The binder covered a largely helical surface of a helix-turn-helix transcriptional regulator from Eubacteriales, where a charged centre lies between two small hydrophobic patches.

Target sequence: MNVTYKKLWKLLIDKQITAADIRRATELSSCTMSKLRHDEPVSITVLLKVAAVLDCDISDMCEFEKSSVDR

Starting nanobody (VHH): QVQLQESGGGLVQAGGSLRLSCAVSGSIGSISRMDWYRQAPGKQRELVASLIGDNFTKYADSVKGRFTITRDNAKNTVYLQMNSLKPEDTAVYYCHAVEADEEHPDLETHYWGQGTQVTVSS

The two are predicted to dock like this:
């Protein structure tokens, strides 16, 4: 299973909120923001912080994609 | 073009209250963040309060519990309610707005007001 955050970036456009707004509100590191940009896993705590800013659920920000090591 | 006009500054005794206003005019539908900054003489400008999106607020530690940022969308106005004022709150207060790009979440346009003086006497 892999994760994608394509929904997150589309949601930012739809809500007219910038990536810098997210960093301001959540105090996330540039490293964590890079993981979100590159579809790398982040902790649930990170996702909770972003969801609080956007007033959304985790399913509005990400989804899972199948990987070759699926069960 | 977005324009910002601050008002409500003045002289107040320590322990008193003021409410600053920032009237926003022009194309207002895409403002993603409203901030208040302040700058005391000889010091760097510092962030005081942010209103991000509809209702997410963030405050500098030095003003938490004393200051409140709010927005009145009908009047296109952002407020900073300042309670329990201290002499160290003396500064020029600036309204700041960030406009989000319609297509690129990394692009921003920044607007600044002219500032309003707040002076707190002991």
């Amino acid at each position: 299973m892999n994760v994608t955050y394509k929904k997150l970036w589309k949601l930012l456009i739809d809500k007219q909120i910038t990536a810098a707004d997210i960093r301001r509100a959540t105090e996330l590191s540039s490293c964590t923001m890079s993981k979100l940009r590159h579809d790398e896993p982040v902790s649930i705590t990170v996702l909770l912080k972003v969801a609080a800013v956007l007033d959304c659920d985790i399913s509005d920000m990400c989804e899972f994609e199948k990987s070759s090591v699926d069960r | 073009q977005v324009q910002l006009q601050e008002s409500g500054g003045g002289l107040v005794q320590a322990g008193g209250s003021l409410r600053l206003s920032c009237a926003v005019s022009g194309s207002i539908g895409s403002i993603s963040r409203m901030d208040w900054y302040r700058q005391a003489p000889g010091k760097q400008r510092e962030l005081v309060a942010s209103l991000i999106g509809d209702n997410f607020t963030k405050y500098a530690d030095s003003v938490k519990g004393r200051f409140t940022i709010t927005r009145d969308n009908a009047k296109n106005t952002v407020y900073l309610q300042m309670n329990s004022l201290k002499p160290e709150d003396t500064a020029v207060y600036y309204c700041h707005a960030v406009e989000a790009d319609e297509e690129h979440p990394d692009l921003e346009t920044h607007y600044w007001g002219q500032g309003t003086q707040v002076t707190v006497s002991s």

Numbering runs sequentially along each chain and follows no antibody scheme. All structures and outcomes were computed, and none was confirmed by experiment.

At the centre of the starting interface, the binder's S32 and R33 engaged target D21, while its D35, Y37, L47 and S50 surrounded target R24. CDR2 covered the patch at target A25 and V53, and CDR3 reached the patch at target L12 and I13.

## Variant 1: R33K, P105T

With R33K in CDR1 and P105T in CDR3, the variant ranked far lower than the starting design. R33 had formed a salt bridge with target D21 and lain against target R24. P105 had rested on target L12 and I13, with a backbone hydrogen bond to target A19. Lysine lacks arginine's flat guanidinium group, and threonine brings a hydroxyl to a hydrophobic patch. Either could have mattered, but the variant could not be placed reliably.

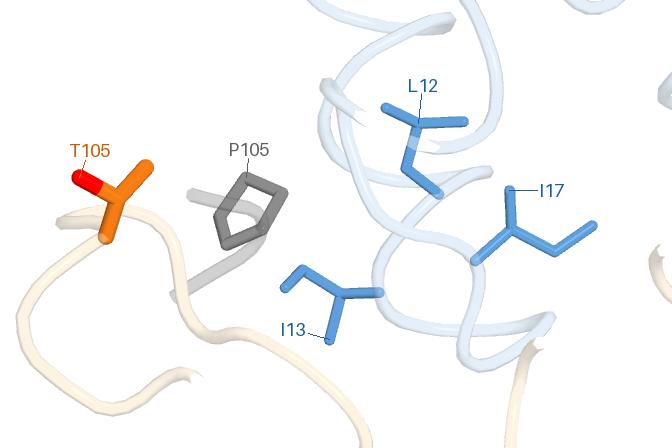
P105T laid onto the earlier pose, with the old side chain gray, the new one orange and target L12, I13 and I17 blue. Dashes in these pictures mark polar contacts in a single prediction; some don't hold up in repeat predictions, and the text doesn't count them.

## Variant 2: F56W, P105W

F56W and P105W together were predicted to impair binding severely. F56, in CDR2, had covered target A25 and V53, so both hydrophobic patches now faced a tryptophan. No dependable binding geometry emerged, perhaps because an indole ring was too bulky for at least one site.

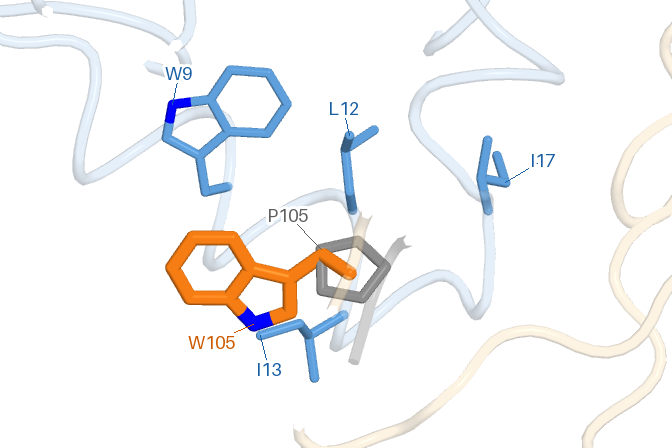
P105W beside target W9, L12, I13 and I17.

## Variant 3: G29Y, S50R, E102D

The combination of G29Y, S50R and E102D greatly underperformed the starting design in silico. G29 in CDR1 had made no consistent contact, and E102 in CDR3 had only grazed target I13, but S50 in CDR2 had hydrogen-bonded to target R24. Putting a long, positive side chain beside that arginine seemed the likeliest problem, though the structure was too uncertain to tell.

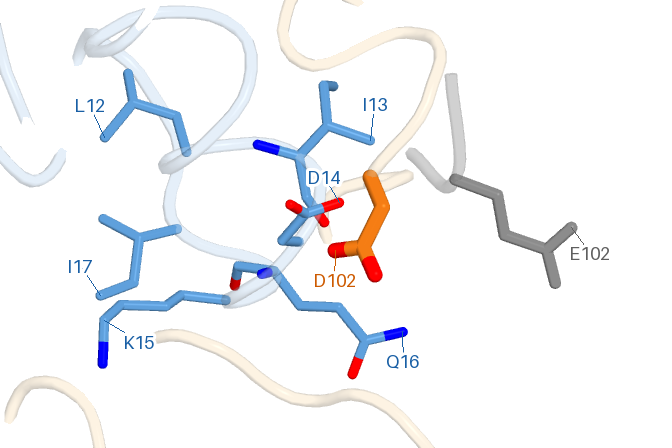
E102D laid onto the earlier pose, near target residues L12 to I17.

## Variant 4: R33G, F56S

The variant carrying R33G and F56S was predicted to bind much worse. Glycine cannot make the salt bridge to target D21, and serine offers little to replace a phenyl ring over target A25 and V53. Trimming both side chains probably removed too much of the interface, and no trustworthy complex was obtained.

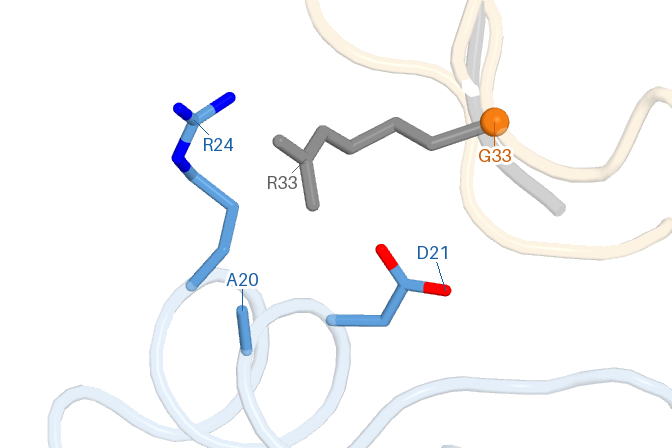
R33G superimposed on the earlier pose, with target A20, D21 and R24.

## Variant 5: F56Y, E102P, E103L

F56Y, E102P and E103L left the ranking about the same. Tyrosine covered target A25 and V53 as phenylalanine had. In CDR3, P102 and L103 only skimmed target I13, like the glutamates before them, with P102 also brushing target Q16. The binder's K58 lost its packing against target E27. The two acidic side chains appeared dispensable, and the starting design was kept.

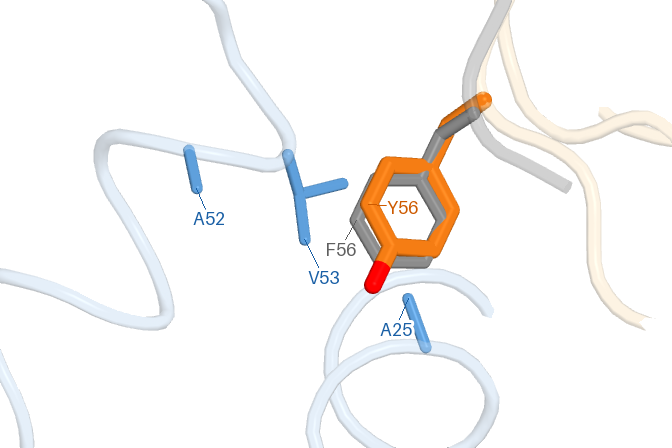
F56Y beside target A25, A52 and V53.

## Variant 6: S30A, I52W, P105I

Introducing S30A, I52W and P105I sent the design far down the ranking. S30 in CDR1 had lightly touched target Q16, whereas I52 in CDR2 had sat centrally against target D21, R24 and A25. Tryptophan may have crowded that site, or isoleucine may have fitted poorly against target L12 and I13. Without a reliable structure, the cause remained open.

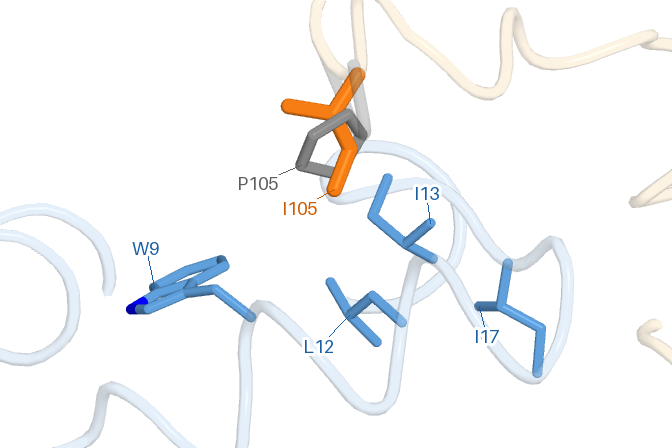
P105I laid onto the earlier pose, with target W9, L12, I13 and I17.

## Variant 7: S30R, P105V

S30R with P105V outperformed the starting design in silico. The longer R30 lay against target Q16, which serine had hardly reached. V105 kept proline's contacts with target L12 and I13 and the backbone hydrogen bond to target A19, and now packed against that alanine too. A compact hydrophobic side chain plausibly suited the patch, although neither mutation was tested alone. Both were carried forward in the best design so far.

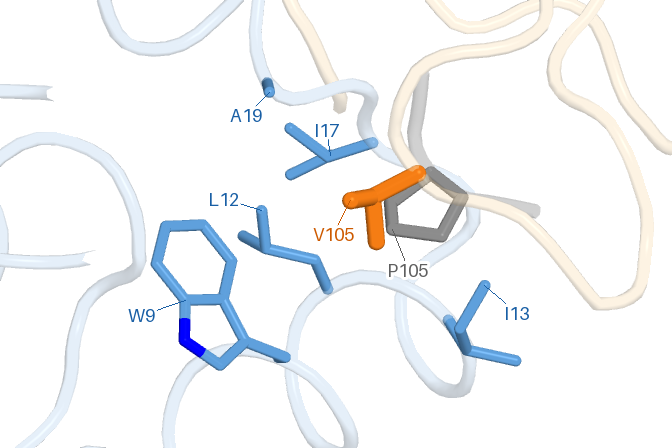
P105V among target W9, L12, I13, I17 and A19.

## Variant 8: N55H, F56Y, A100M

Adding N55H, F56Y and A100M was predicted to impair binding. In CDR2, H55 reached target D55, where asparagine had had no regular partner, and Y56 hydrogen-bonded to the backbone of target A25. In CDR3, M100 extended alanine's contact with target Q16 to target I13, I17 and T18. The binder's S32 and R33 also gained contacts, but its D35, Y37 and L47 all let go of target R24. That loss may have outweighed the gains.

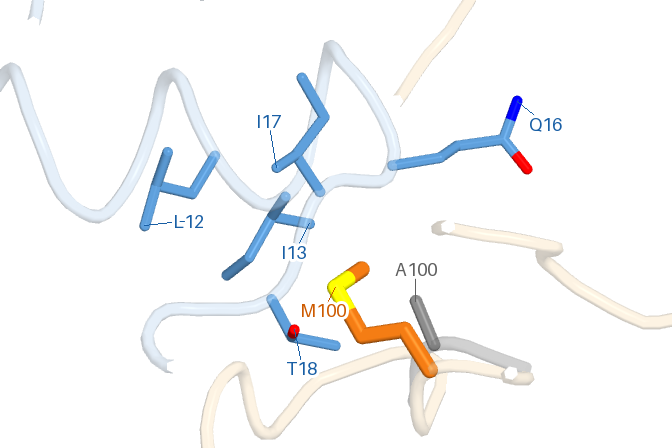
A100M with target L12, I13, Q16, I17 and T18.

## Variant 9: S32T, A100T, E108D

The S32T, A100T and E108D variant ranked far below the best design so far. S32 had hydrogen-bonded to target D21, A100 had touched target Q16, and E108 in CDR3 had hydrogen-bonded to target T18. Threonine adds a branch near the backbone and aspartate shortens the reach of the acid, so even these modest mutations might have spoiled a close fit. The new contacts could not be established.

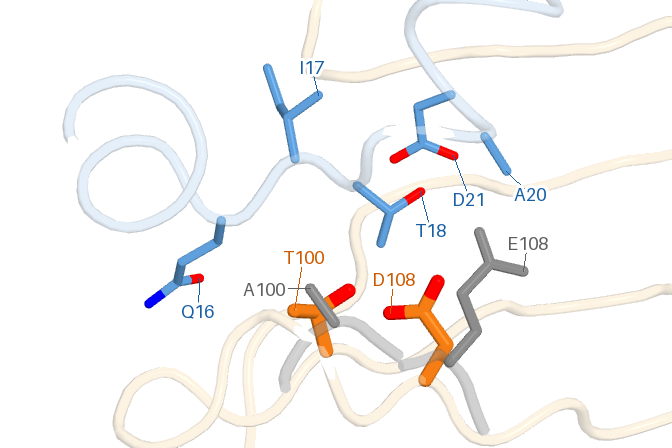
E108D and A100T laid onto the earlier pose, near target Q16, T18 and D21.

## Variant 10: A100T, E102D, E108Q

A100T, E102D and E108Q were predicted to make binding much worse. Glutamine keeps the length of E108 and removes a negative charge near target D21, which might have seemed helpful, yet the binder found no well-defined position. A100T, shared with variant 9, could have been responsible, as could a need for glutamate beside target T18.

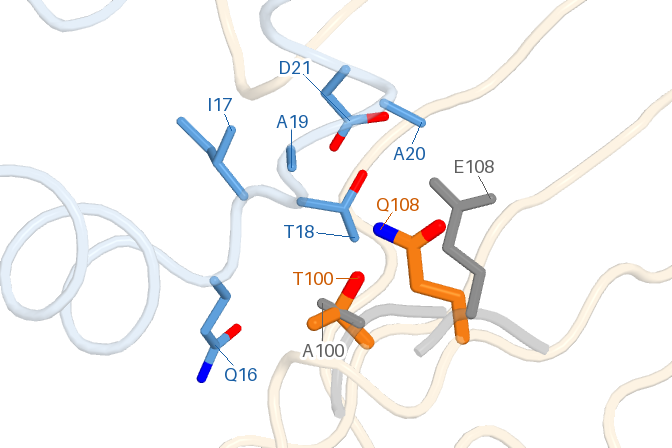
E108Q and A100T superimposed on the earlier pose, along target residues Q16 to D21.

## Variant 11: F56Y, K58E

Pairing F56Y with K58E gave a variant that underperformed in silico. K58 in CDR2 had made a salt bridge with target E27 and a hydrogen bond to the backbone of target R24. Glutamate made neither and merely brushed target A25, while Y56 kept the ring's usual contacts. As in variant 8, the binder's S32 and R33 gained contacts while its D35, Y37 and L47 released target R24. The charge reversal was the likelier cause in this setting.

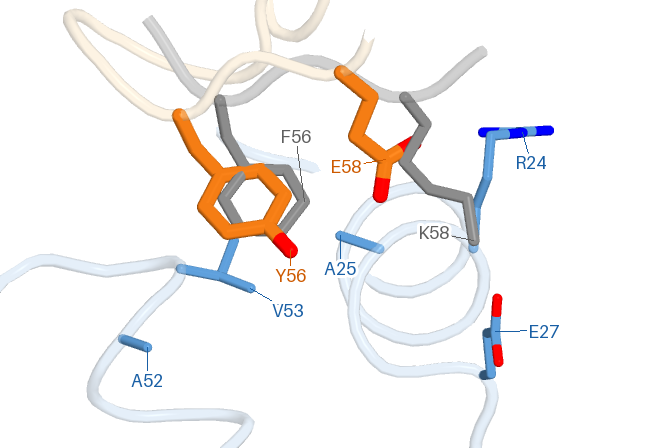
F56Y and K58E with target R24, A25, E27, A52 and V53.

## Variant 12: N55H, F56Y

N55H and F56Y produced no appreciable change in predicted binding and were not kept. H55, like asparagine, found no steady partner, Y56 stayed on target A25 and V53, and the binder's L47 lost contact with target R24. Variant 8 differed from this one only by A100M, so methionine appeared to be a liability in that background.

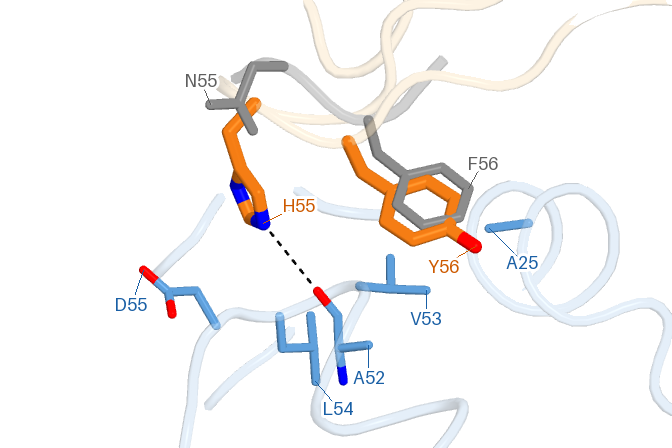
F56Y and N55H near target A25, A52, V53 and D55.

## Variant 13: R30L, S32T

With R30L and S32T, both in CDR1, the nanobody was predicted to bind far worse. Leucine put a shorter, nonpolar side chain where arginine had met target Q16, and threonine added a methyl beside the hydroxyl that had bonded to target D21. The complex was poorly defined, as in variant 9, which cast suspicion on the shared S32T without isolating it.

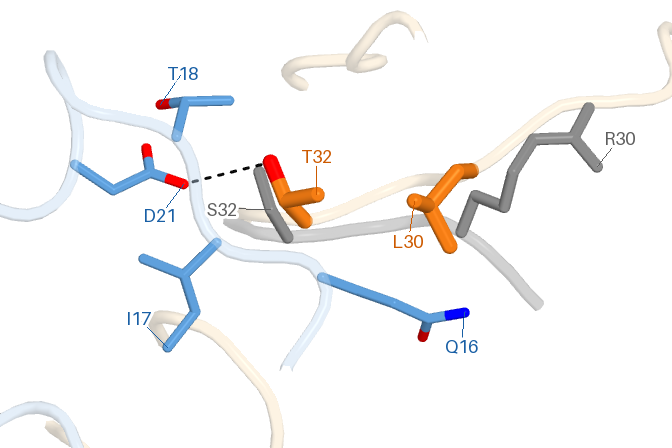
S32T and R30L beside target Q16, I17, T18 and D21.

## Variant 14: D35W, K58E

D35W combined with K58E ranked far lower than the best design so far. D35 and K58 had formed salt bridges with target R24 and E27 respectively, and neither replacement could do the same. No credible placement was found. Since K58E had cost less in variant 11, the bulky tryptophan probably added to the damage.

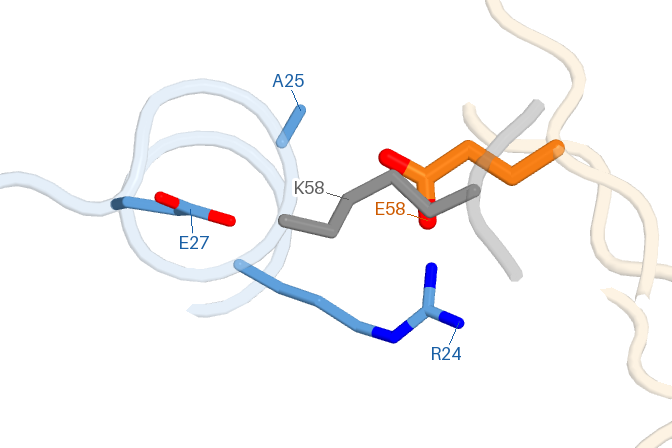
K58E with target R24, A25 and E27.

## Variant 15: I52Y, N55H, A100M

Together, I52Y, N55H and A100M were predicted to improve binding. Y52 covered target D21, R24 and A25, as isoleucine had. H55 hydrogen-bonded to the backbone of target A52 and leaned on target D55, while M100 stretched along target Q16, I17 and T18. The binder's S32 gained contact with target I17 and a hydrogen bond to the backbone of target T18, and its R33 packed against target D21.

The binder's D35, Y37 and L47 again released target R24. Variant 8 had shown the same exchange but carried I52 and Y56, where this one had Y52 and F56. Because F56Y had looked neutral in variants 5 and 12, the broad ring of Y52 was the likelier reason the rearrangement paid off. All three mutations were carried forward.

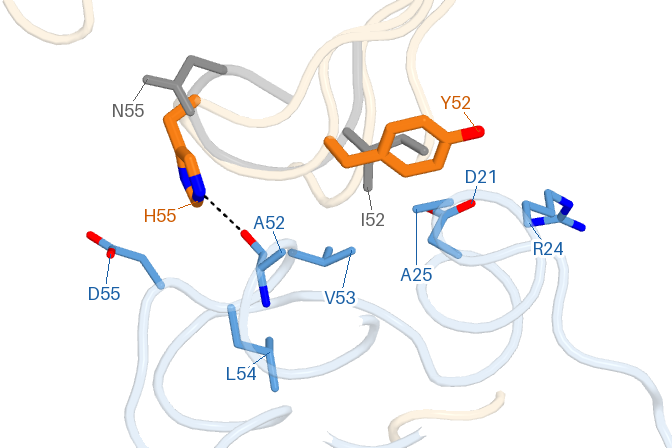
I52Y and N55H with target D21, R24, A25, A52 and D55.

## Variant 16: G29F, L107P, E108G

The G29F, L107P and E108G variant underperformed in silico by a wide margin. G29 and L107 had made only glancing contact with target Q16 and T18 respectively. E108, however, had bonded to target T18 and by now also formed a salt bridge with target R24. Glycine would forfeit both, and an adjacent proline might distort CDR3, but the modelled complex was too uncertain to show this.

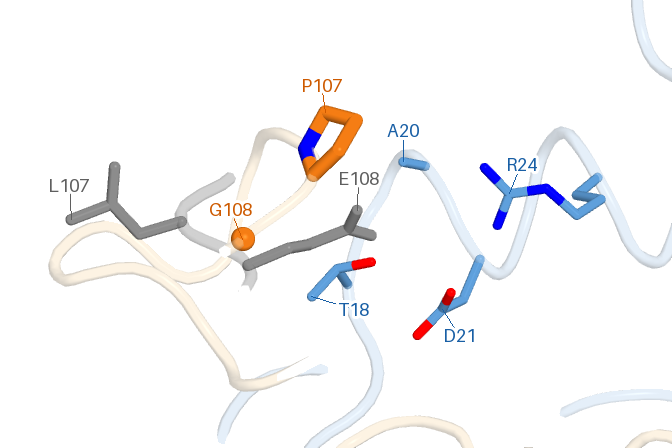
E108G and L107P near target T18, A20, D21 and R24.

## Variant 17: D101A, L107A

D101A and L107A, both in CDR3, ranked higher than the best design so far. Position 101 had no lasting target contact before or after, and position 107 still only grazed target T18, so their own contacts did not explain the gain. Elsewhere, the binder's R33 regained packing against target R24, and its V105 against target A19. The alanines may have let the loop settle better, and both were kept.

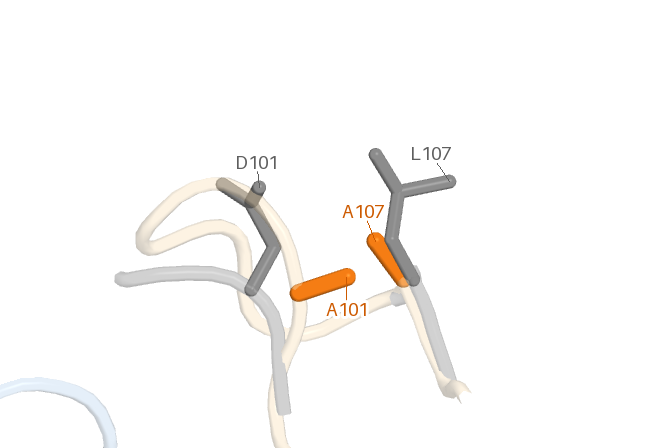
L107A and D101A, with no target residue close enough to be drawn.

## Variant 18: F56Y, K58E

On the updated design, F56Y and K58E left predicted binding essentially unchanged and were not adopted. Y56 kept phenylalanine's contacts with target A25, A52 and V53. E58 gave up lysine's bonds to target E27 and the backbone of target R24. That arginine also lost its salt bridge with binder E108 but gained a hydrogen bond from binder Y52, perhaps in compensation. The same pair had ranked lower in variant 11, so its effect depended on the surrounding design.

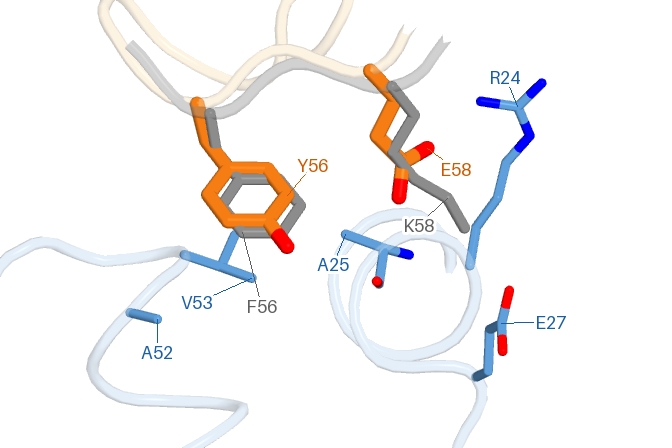
F56Y and K58E beside target R24, A25, E27, A52 and V53.

## What the predictions favor

The best design overall was variant 17, which carried S30R, I52Y, N55H, A100M, D101A, P105V and L107A. It ranked far higher than the start, with a confidently predicted interface.

Final sequence: QVQLQESGGGLVQAGGSLRLSCAVSGSIGRISRMDWYRQAPGKQRELVASLYGDHFTKYADSVKGRFTITRDNAKNTVYLQMNSLKPEDTAVYYCHAVEMAEEHVDAETHYWGQGTQVTVSS

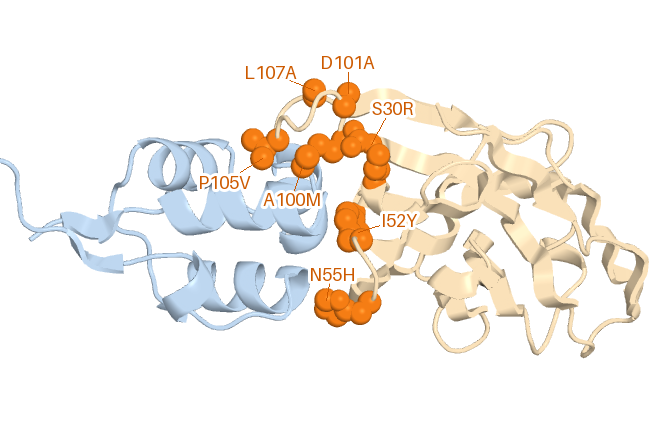
The whole final complex, with the target pale blue, the binder pale orange and the side chains that differ from the start as orange spheres.

At the charged centre, the predictions favored keeping the binder's small, polar S32 and positive R33 against target D21, and its E108 within reach of target T18 and R24. Tyrosine at binder position 52 suited the surface of target D21, R24 and A25. It came with H55, which met target A52 and D55, and M100, which lay along target I13 and Q16 to T18. That methionine was favored only in designs containing Y52.

On the hydrophobic patches, the predictions favored moderate size: phenylalanine or tyrosine at binder position 56 over target A25, A52 and V53, and valine at position 105 against target L12, I13 and A19. Alanines at binder positions 101 and 107 seemed to help indirectly. The binder's D106 and K58 supplied opposite charges to target R37 and E27, although D106 was never varied and K58 was replaceable in the final setting.

The predictions disfavored variants that put tryptophan into the interface, placed arginine at binder position 50 or threonine at position 100, or altered the binder's S32, R33 or E108. Those mutations always came with others, so each warning is an inference from the combinations tried.